Substitutions in a minibinder against RNA 2',3'-cyclic phosphodiesterase

The target was RNA 2',3'-cyclic phosphodiesterase from Caldanaerobius.

Target sequence: MRTFIAVHLNQEAIDDLTNMQKYLKGNNVKARYTPEDNFHITLKFLGEIEYADIQRIYDALKDKFTDIKPFYIRLNKVGYFPGDKNIRVLWAGVSDKKRGLNALYNVINRELSGIGYSEDKRPFRSHVTIAREVEKNSEIIKVIKGYKFTSGEFLIDRISLMDSRIDGNKRVYTPLFDIRL

Starting binder: MLFDEKSFKNLSKEEVLKIMKEFFEKNGLDYSLFSDRELLAMYPFMIENKYILIDFVQEIEFFRR

Structure prediction before any mutation:
Amino acid sequence: MRTFIAVHLNQEAIDDLTNMQKYLKGNNVKARYTPEDNFHITLKFLGEIEYADIQRIYDALKDKFTDIKPFYIRLNKVGYFPGDKNIRVLWAGVSDKKRGLNALYNVINRELSGIGYSEDKRPFRSHVTIAREVEKNSEIIKVIKGYKFTSGEFLIDRISLMDSRIDGNKRVYTPLFDIRL
Amino acid sequence: MLFDEKSFKNLSKEEVLKIMKEFFEKNGLDYSLFSDRELLAMYPFMIENKYILIDFVQEIEFFRR
Repeated sequence: MRTFIAVHLNQEAIDDLTNMQKYLKGNNVKARYTPEDNFHITLKFLGEIEYADIQRIYDALKDKFTDIKPFYIRLNKVGYFPGDKNIRVLWAGVSDKKRGLNALYNVINRELSGIGYSEDKRPFRSHVTIAREVEKNSEIIKVIKGYKFTSGEFLIDRISLMDSRIDGNKRVYTPLFDIRL
Repeated sequence: MLFDEKSFKNLSKEEVLKIMKEFFEKNGLDYSLFSDRELLAMYPFMIENKYILIDFVQEIEFFRR
């Protein structure tokens, strides 16, 4: 099973992202839009794991977040990752004044390196994917800049190990476990 | 940022491709997942946002499978 560790958005932030998607669709922007149920912030990709590894990962992490209290973040900006013919990824950034996501990332990296997952010592940067393979035209940057996020702060109070699978023609994310902060 | 030719800053396309392929190798990334034109388009982004580039390439690798 292909897995990643993530945090979740509240409904107000999700609605802001889906409103941006509706705005883009109303401007005839073709893209692979992220399904509403799939919005998240990835902390670490684990890749292919075995069923038995779920318990090993949980046991490595379950007691390691006691020094990280729940914290607030908010959506703040729009960025994009380029491609040749398309914008490959359109994304929202976050404001994280307490650097809580960085703290979570550092603990996850350190503790999972102890059970054989590669440690990533790069500075953590966070995003929410809004759409992929966004149609490129002369107006796309102007259209993107026309939307402003208005949702408030939302609480980060847990991390989840997520399973990523294809169900029919849709990618579905399913939590395997949660760890509360 | 979208790609434009101003982002090469006096380097040839061949020099930019070499820089990008070496950057991918140094960071354990698979540049074979991308065309030369895509690698060229990433160069200005890599200069400004190298860690964000790595994160997006890892994401693309993850969801390709």

All structures and binding effects described here were predicted by computation, not measured in a laboratory.

Mutant 1. Phe63Glu changed a residue in the binder's fourth helix that lay against target Phe45, Arg171 and Tyr173, with a backbone hydrogen bond to Arg171. Computed binding went up, and the mutant became the current lead. Glu63 gave up the ring contact with target Phe45 but kept the backbone bond, adding a salt bridge to Arg171 and a hydrogen bond to Tyr173. These polar contacts may have helped in this background.

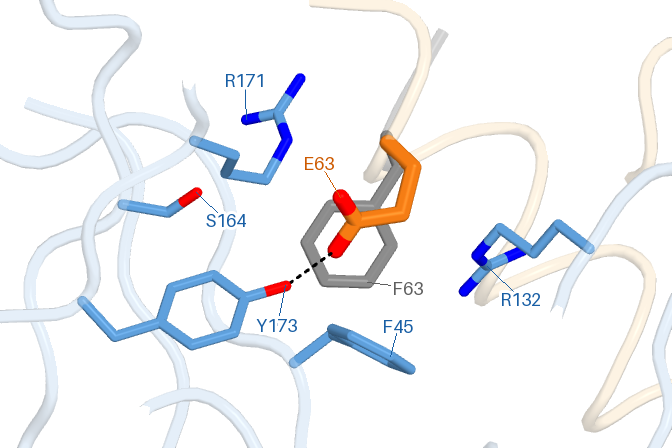
Phe63Glu, with the old side chain in gray, the new one in orange, and target residues including Phe45, Arg171 and Tyr173 in blue. Dashes in these pictures mark polar contacts in a single prediction; only those that persist from model to model count as bonds in the text.

Mutant 2. Phe56Gln replaced a fourth-helix ring nestled among target Phe81, Val89, Trp91 and His127. It was predicted to be very harmful, leaving no reliable binding pose. A short chain ending in a polar amide probably offered too little to this largely nonpolar patch.

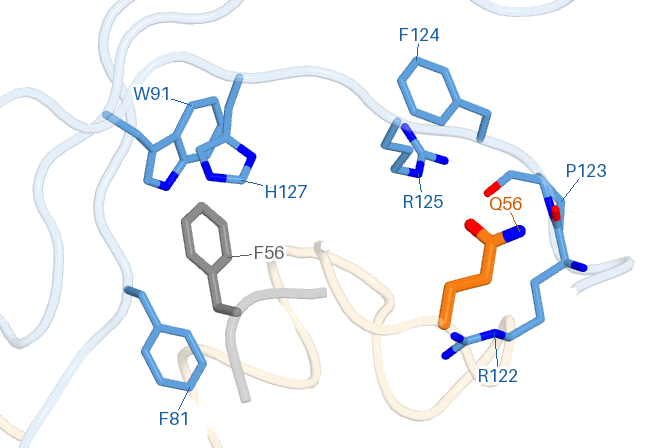
Phe56Gln laid onto the earlier design's pose, near target Phe81, Trp91 and His127.

Mutant 3. Glu38Asn + Tyr51Leu + Glu59Tyr altered the third and fourth helices. Glu38 had paired with target Arg88, and Tyr51 had rested on target Arg122 and Pro123. Glu59 had touched target Phe45, hydrogen-bonded to His127 and Thr129, and formed a salt bridge with Arg132. The mutant came out far behind in the prediction and could not be placed with confidence. Removing acids from beside target arginines was a plausible cause, but no single substitution could be blamed.

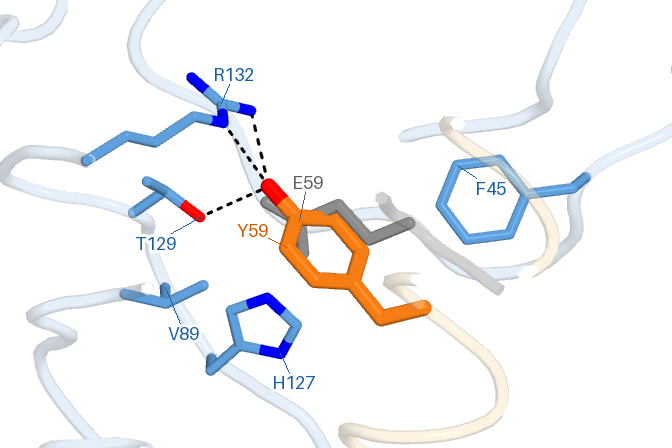
Glu59Tyr, with target Phe45, His127, Thr129 and Arg132.

Mutant 4. Glu63Trp exchanged the acid that bonded to target Arg171 and Tyr173 for a bulky ring system. This was expected to hurt. Trp63 leaned on target Arg132, Arg171 and Tyr173 but made none of the former polar bonds. Its bulk may have kept the binder's backbone from bonding to Arg171.

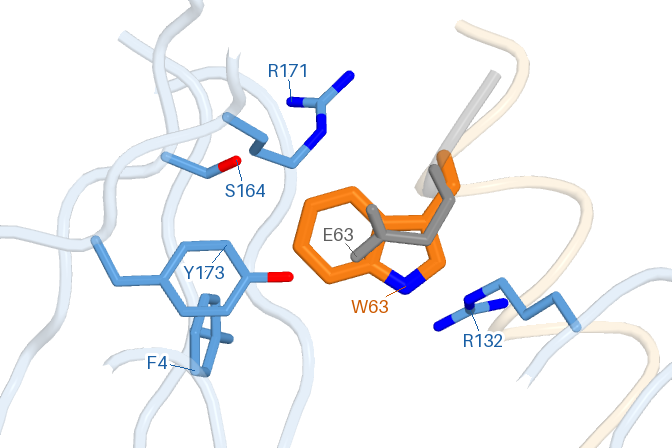
Glu63Trp, with target Arg132, Arg171 and Tyr173.

Mutant 5. Phe56Lys put a long, basic side chain in place of the ring that contacted target Phe81, Val89, Trp91 and His127. The substitution was predicted to be harmless, though not helpful, and the current lead stayed. Lys56 kept those neighbors and hydrogen-bonded to His127, while binder Glu59 lost its own bond to that histidine. Lysine's longer hydrocarbon stem may have stood in for the ring where glutamine could not.

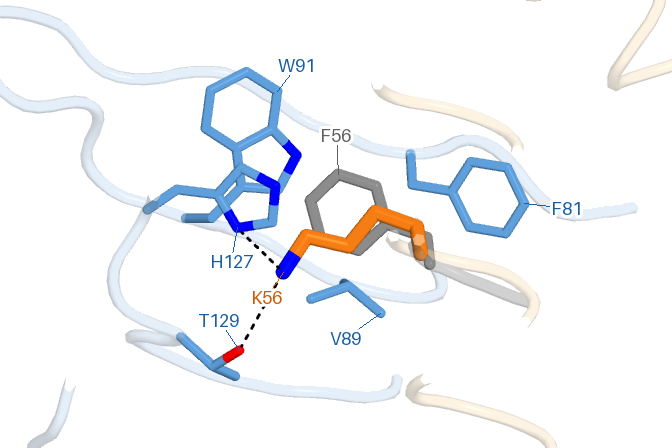
Phe56Lys, with target Phe81, Val89, Trp91 and His127.

Mutant 6. Ile52Phe enlarged a fourth-helix residue that had touched only target Arg125. It came out ahead in the prediction and was carried forward. Phe52 stayed against Arg125 and also reached target Trp91, so the longer side chain likely buried more nonpolar surface.

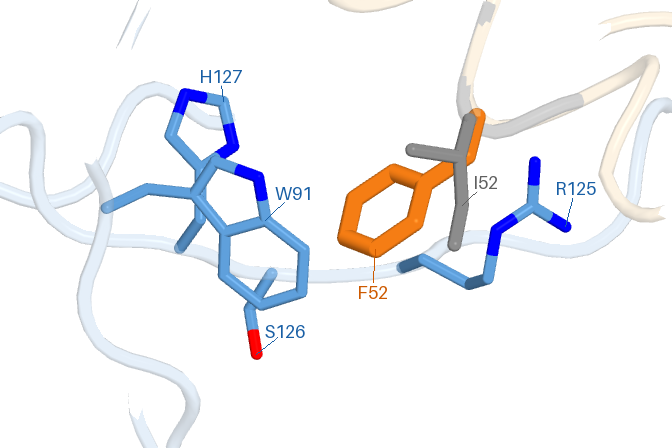
Ile52Phe, with target Trp91 and Arg125.

Mutant 7. Phe45Lys, in the binder's third helix, removed a ring that sat on target Phe81 and Pro82. Computed binding barely moved, and the substitution was not kept. Lys45 held on to Pro82 and met target Tyr80 instead of Phe81, perhaps an even trade.

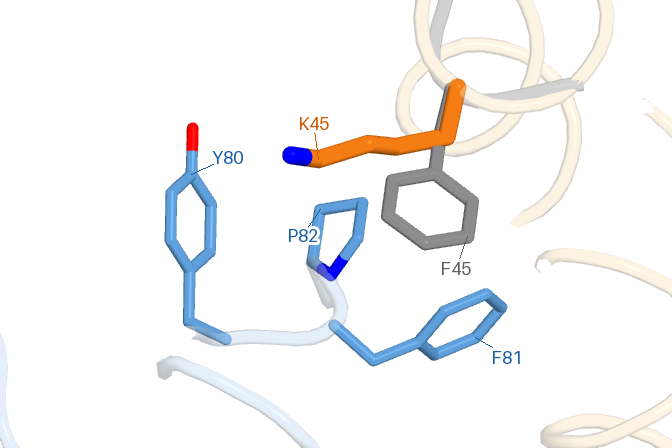
Binder Phe45Lys, with target Tyr80, Phe81 and Pro82.

Mutant 8. Phe52Tyr added a hydroxyl to the ring lying against target Trp91 and Arg125. The prediction left it level with the current lead, which kept Phe52. Tyr52 touched the same residues, and its hydroxyl apparently found no partner on the target.

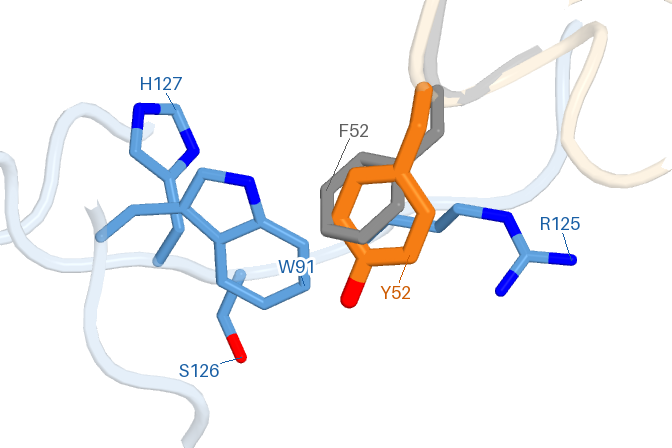
Phe52Tyr, with target Trp91 and Arg125.

Mutant 9. Phe62Leu + Glu63Pro + Arg65Lys rewrote the binder's C-terminal end. Phe62 had covered target Arg2, Thr3, Phe4, Phe45 and Ser164, with a backbone hydrogen bond to Arg2. Glu63 had bonded to target Arg171 and Tyr173, while Arg65 only grazed target Ile166 and Arg171. Computed binding went down sharply, and no dependable pose emerged. Leucine may have underfilled the Phe62 site, and proline may have distorted the helix, but their effects could not be separated.

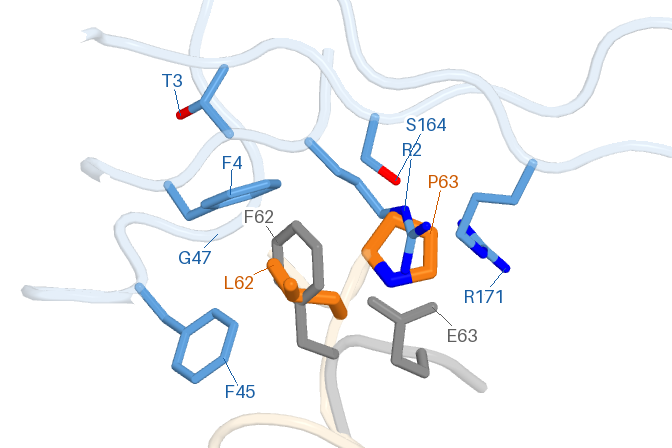
Phe62Leu + Glu63Pro laid onto the earlier design's pose, near target Arg2, Phe4, Phe45 and Arg171.

Mutant 10. Glu63Arg reversed the charge of a residue that touched target Arg132, paired with Arg171 and hydrogen-bonded to Tyr173. It was predicted to be about neutral and was not adopted. Despite the nearby positive charges, Arg63 kept the backbone bond to Arg171 and a hydrogen bond to Tyr173. Binder Leu2 and Phe3 also gained target contacts, which complicated the comparison, but the salt bridge seemed dispensable.

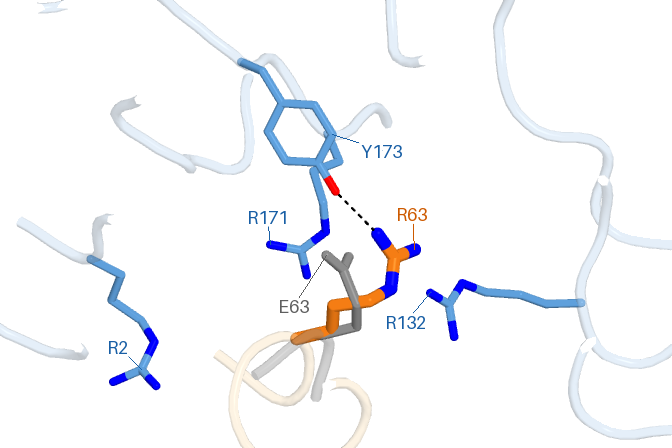
Glu63Arg, with target Arg132, Arg171 and Tyr173.

Mutant 11. Phe45Met swapped the binder's ring on target Phe81 and Pro82 for a flexible, nonpolar chain. The mutant fell behind in the prediction. Met45 touched the same residues, so the contacts did not explain the loss, especially as lysine had been tolerated.

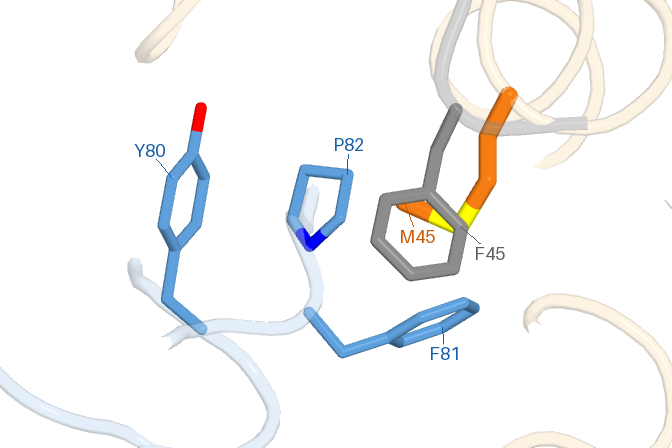
Binder Phe45Met, with target Tyr80, Phe81 and Pro82.

Mutant 12. Glu63Phe restored the starting residue in place of the acid next to target Arg132, Arg171 and Tyr173. Computed binding was essentially unchanged, and Glu63 stayed. The ring regained target Phe45 and kept the backbone bond to Arg171, while binder Asp55 gained a salt bridge to target Arg125. Glutamate's earlier advantage therefore seemed to depend on the rest of the binder, which now carried Phe52.

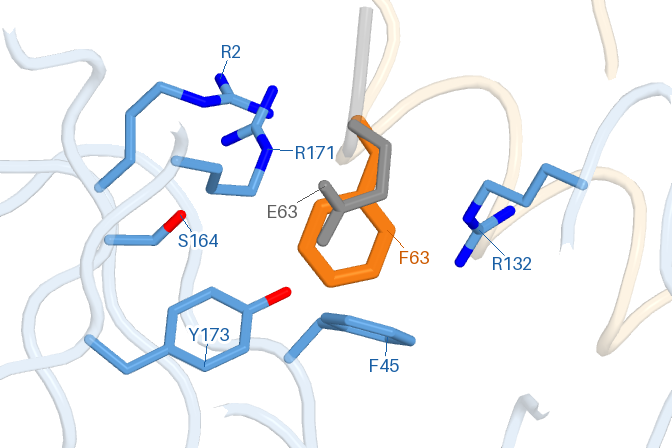
Glu63Phe, with target Phe45, Arg171 and Tyr173.

Mutant 13. Glu38Arg made a base of the third-helix acid that paired with target Arg88. This was predicted to be harmful. Arg38 found a salt bridge with target Glu133 but remained close to Arg88, and that repulsion probably outweighed the new pairing.

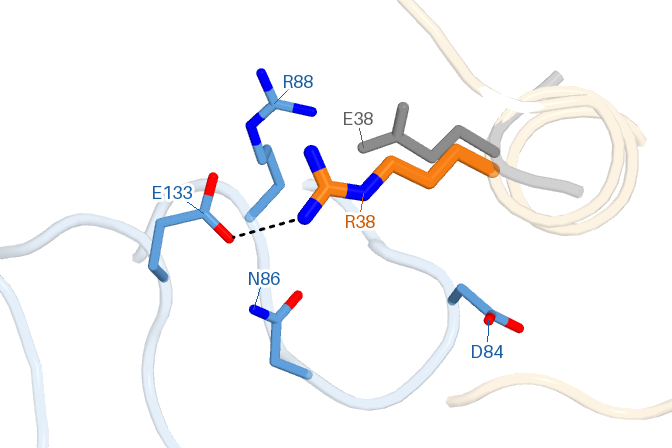
Glu38Arg, with target Arg88 and Glu133.

Mutant 14. Glu38Asp shortened the same partner of target Arg88 by one carbon. It was expected to help and became the current lead. Asp38 kept the salt bridge and hydrogen-bonded to the backbone of target Asp84. Binder Ala41 now touched target Gly83, suggesting that the shorter acid let the helix settle closer to this loop.

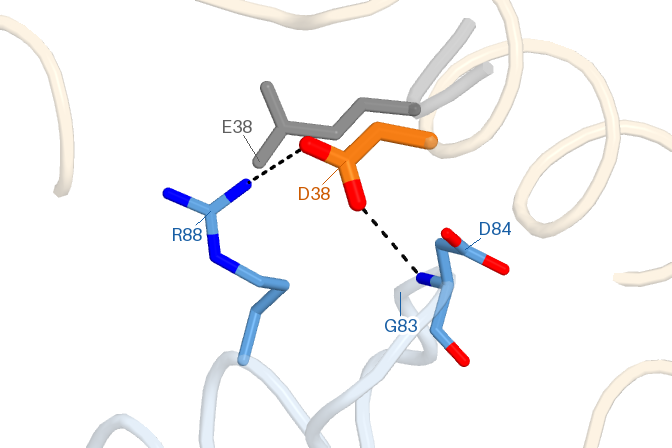
Glu38Asp, with target Gly83, Asp84 and Arg88.

Mutant 15. Phe45Leu placed a branched aliphatic side chain where the binder's ring met target Phe81 and Pro82. Computed binding went down. Leu45 kept both neighbors, but binder Tyr51 lost its hold on target Arg125, and binder Phe52 left target His127. A shift in the neighboring helix may have contributed, although the methionine mutant had shown no such losses.

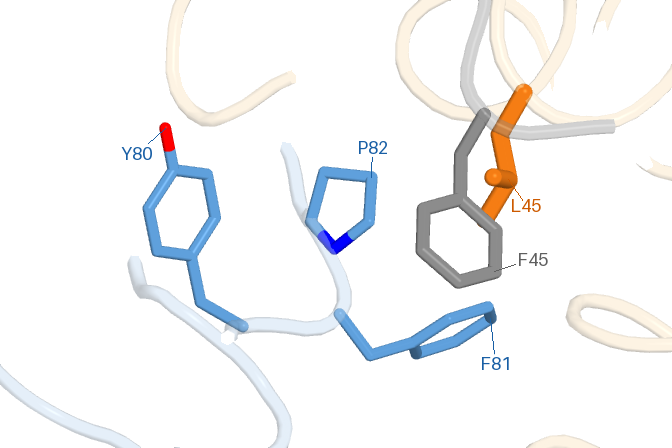
Binder Phe45Leu, with target Tyr80, Phe81 and Pro82.

Mutant 16. Asn49Asp + Phe52Met + Leu53Phe changed the fourth helix and the loop before it. Asn49 had made no lasting target contact, Phe52 had touched target Trp91, Arg125 and His127, and Leu53 had rested on target Phe81. The combination came out ahead in the prediction and became the current lead. Asp49 formed a salt bridge with Arg125, while binder Asp55 lost its own. Met52 kept Trp91 and Arg125, and Phe53 stayed on Phe81. The new charge pair or the larger side chain at 53 could have helped, but no substitution was tested alone.

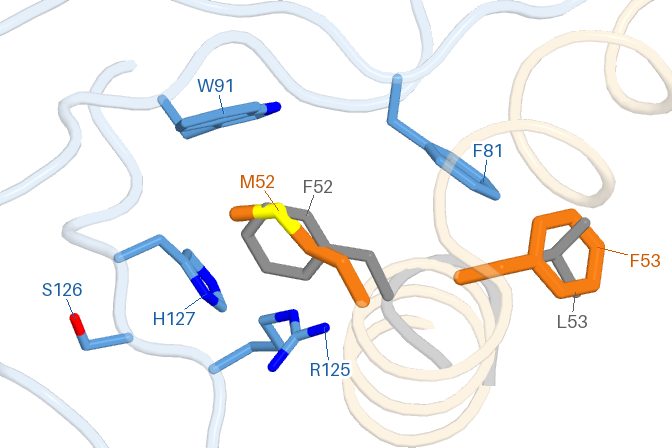
Phe52Met + Leu53Phe, with target Phe81, Trp91, Arg125 and His127.

Mutant 17. Phe34Gln replaced a binder loop residue that leaned on target Arg88. It was predicted to be harmless but brought no gain, so Phe34 stayed. Gln34 hydrogen-bonded to Arg88, apparently making up for the lost ring contact.

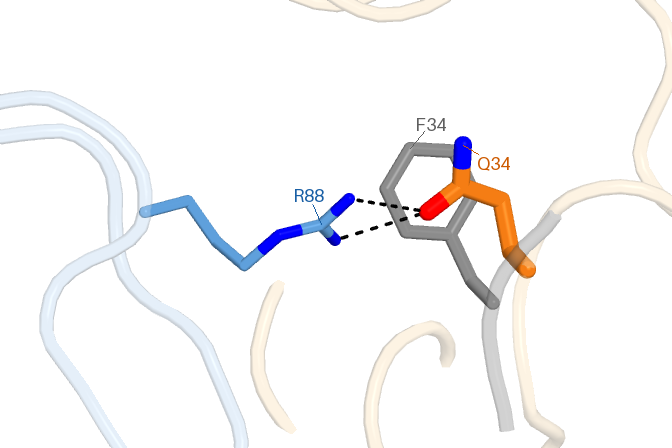
Phe34Gln, with target Arg88.

The best design overall was mutant 16, which differed from the start by Glu38Asp + Asn49Asp + Ile52Met + Leu53Phe + Phe63Glu. It came out far ahead of the starting binder in the prediction, with a confidently modelled interface.

Final binder: MLFDEKSFKNLSKEEVLKIMKEFFEKNGLDYSLFSDRDLLAMYPFMIEDKYMFIDFVQEIEFERR

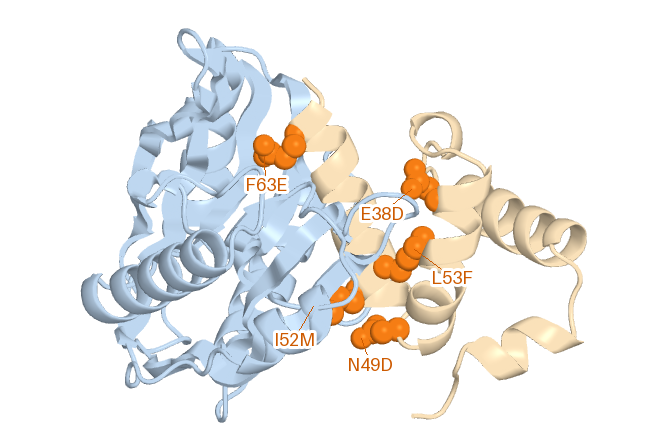
The whole final complex, with the target in pale blue, the binder in pale orange and side chains that differ from the start as orange spheres.

The predictions favored a binder that covered the target's nonpolar patch at Phe81, Val89 and Trp91 and placed acids beside the surrounding arginines. The fourth helix carried most of the interface. Binder position 56 suited phenylalanine or lysine, and position 52 suited a side chain long enough to reach target Trp91. In the third helix, position 38 did best with aspartate facing target Arg88. Position 45 accepted phenylalanine or lysine, so being hydrophobic was not enough there.

Binder Asp49, Asp55 and Glu59 paired with target Arg125, Arg122 and Arg132, respectively, and binder Phe62 covered the strands around target Phe4 and Phe45. None of these was tested alone, but mutants that changed Glu59 or Phe62 along with other residues lost their predicted pose, so both looked worth keeping. Position 63 was permissive: glutamate, phenylalanine and arginine all preserved the backbone bond to target Arg171. Position 34 took either phenylalanine or glutamine.

The predictions disfavored glutamine at binder position 56, arginine at 38, methionine or leucine at 45, and tryptophan at 63.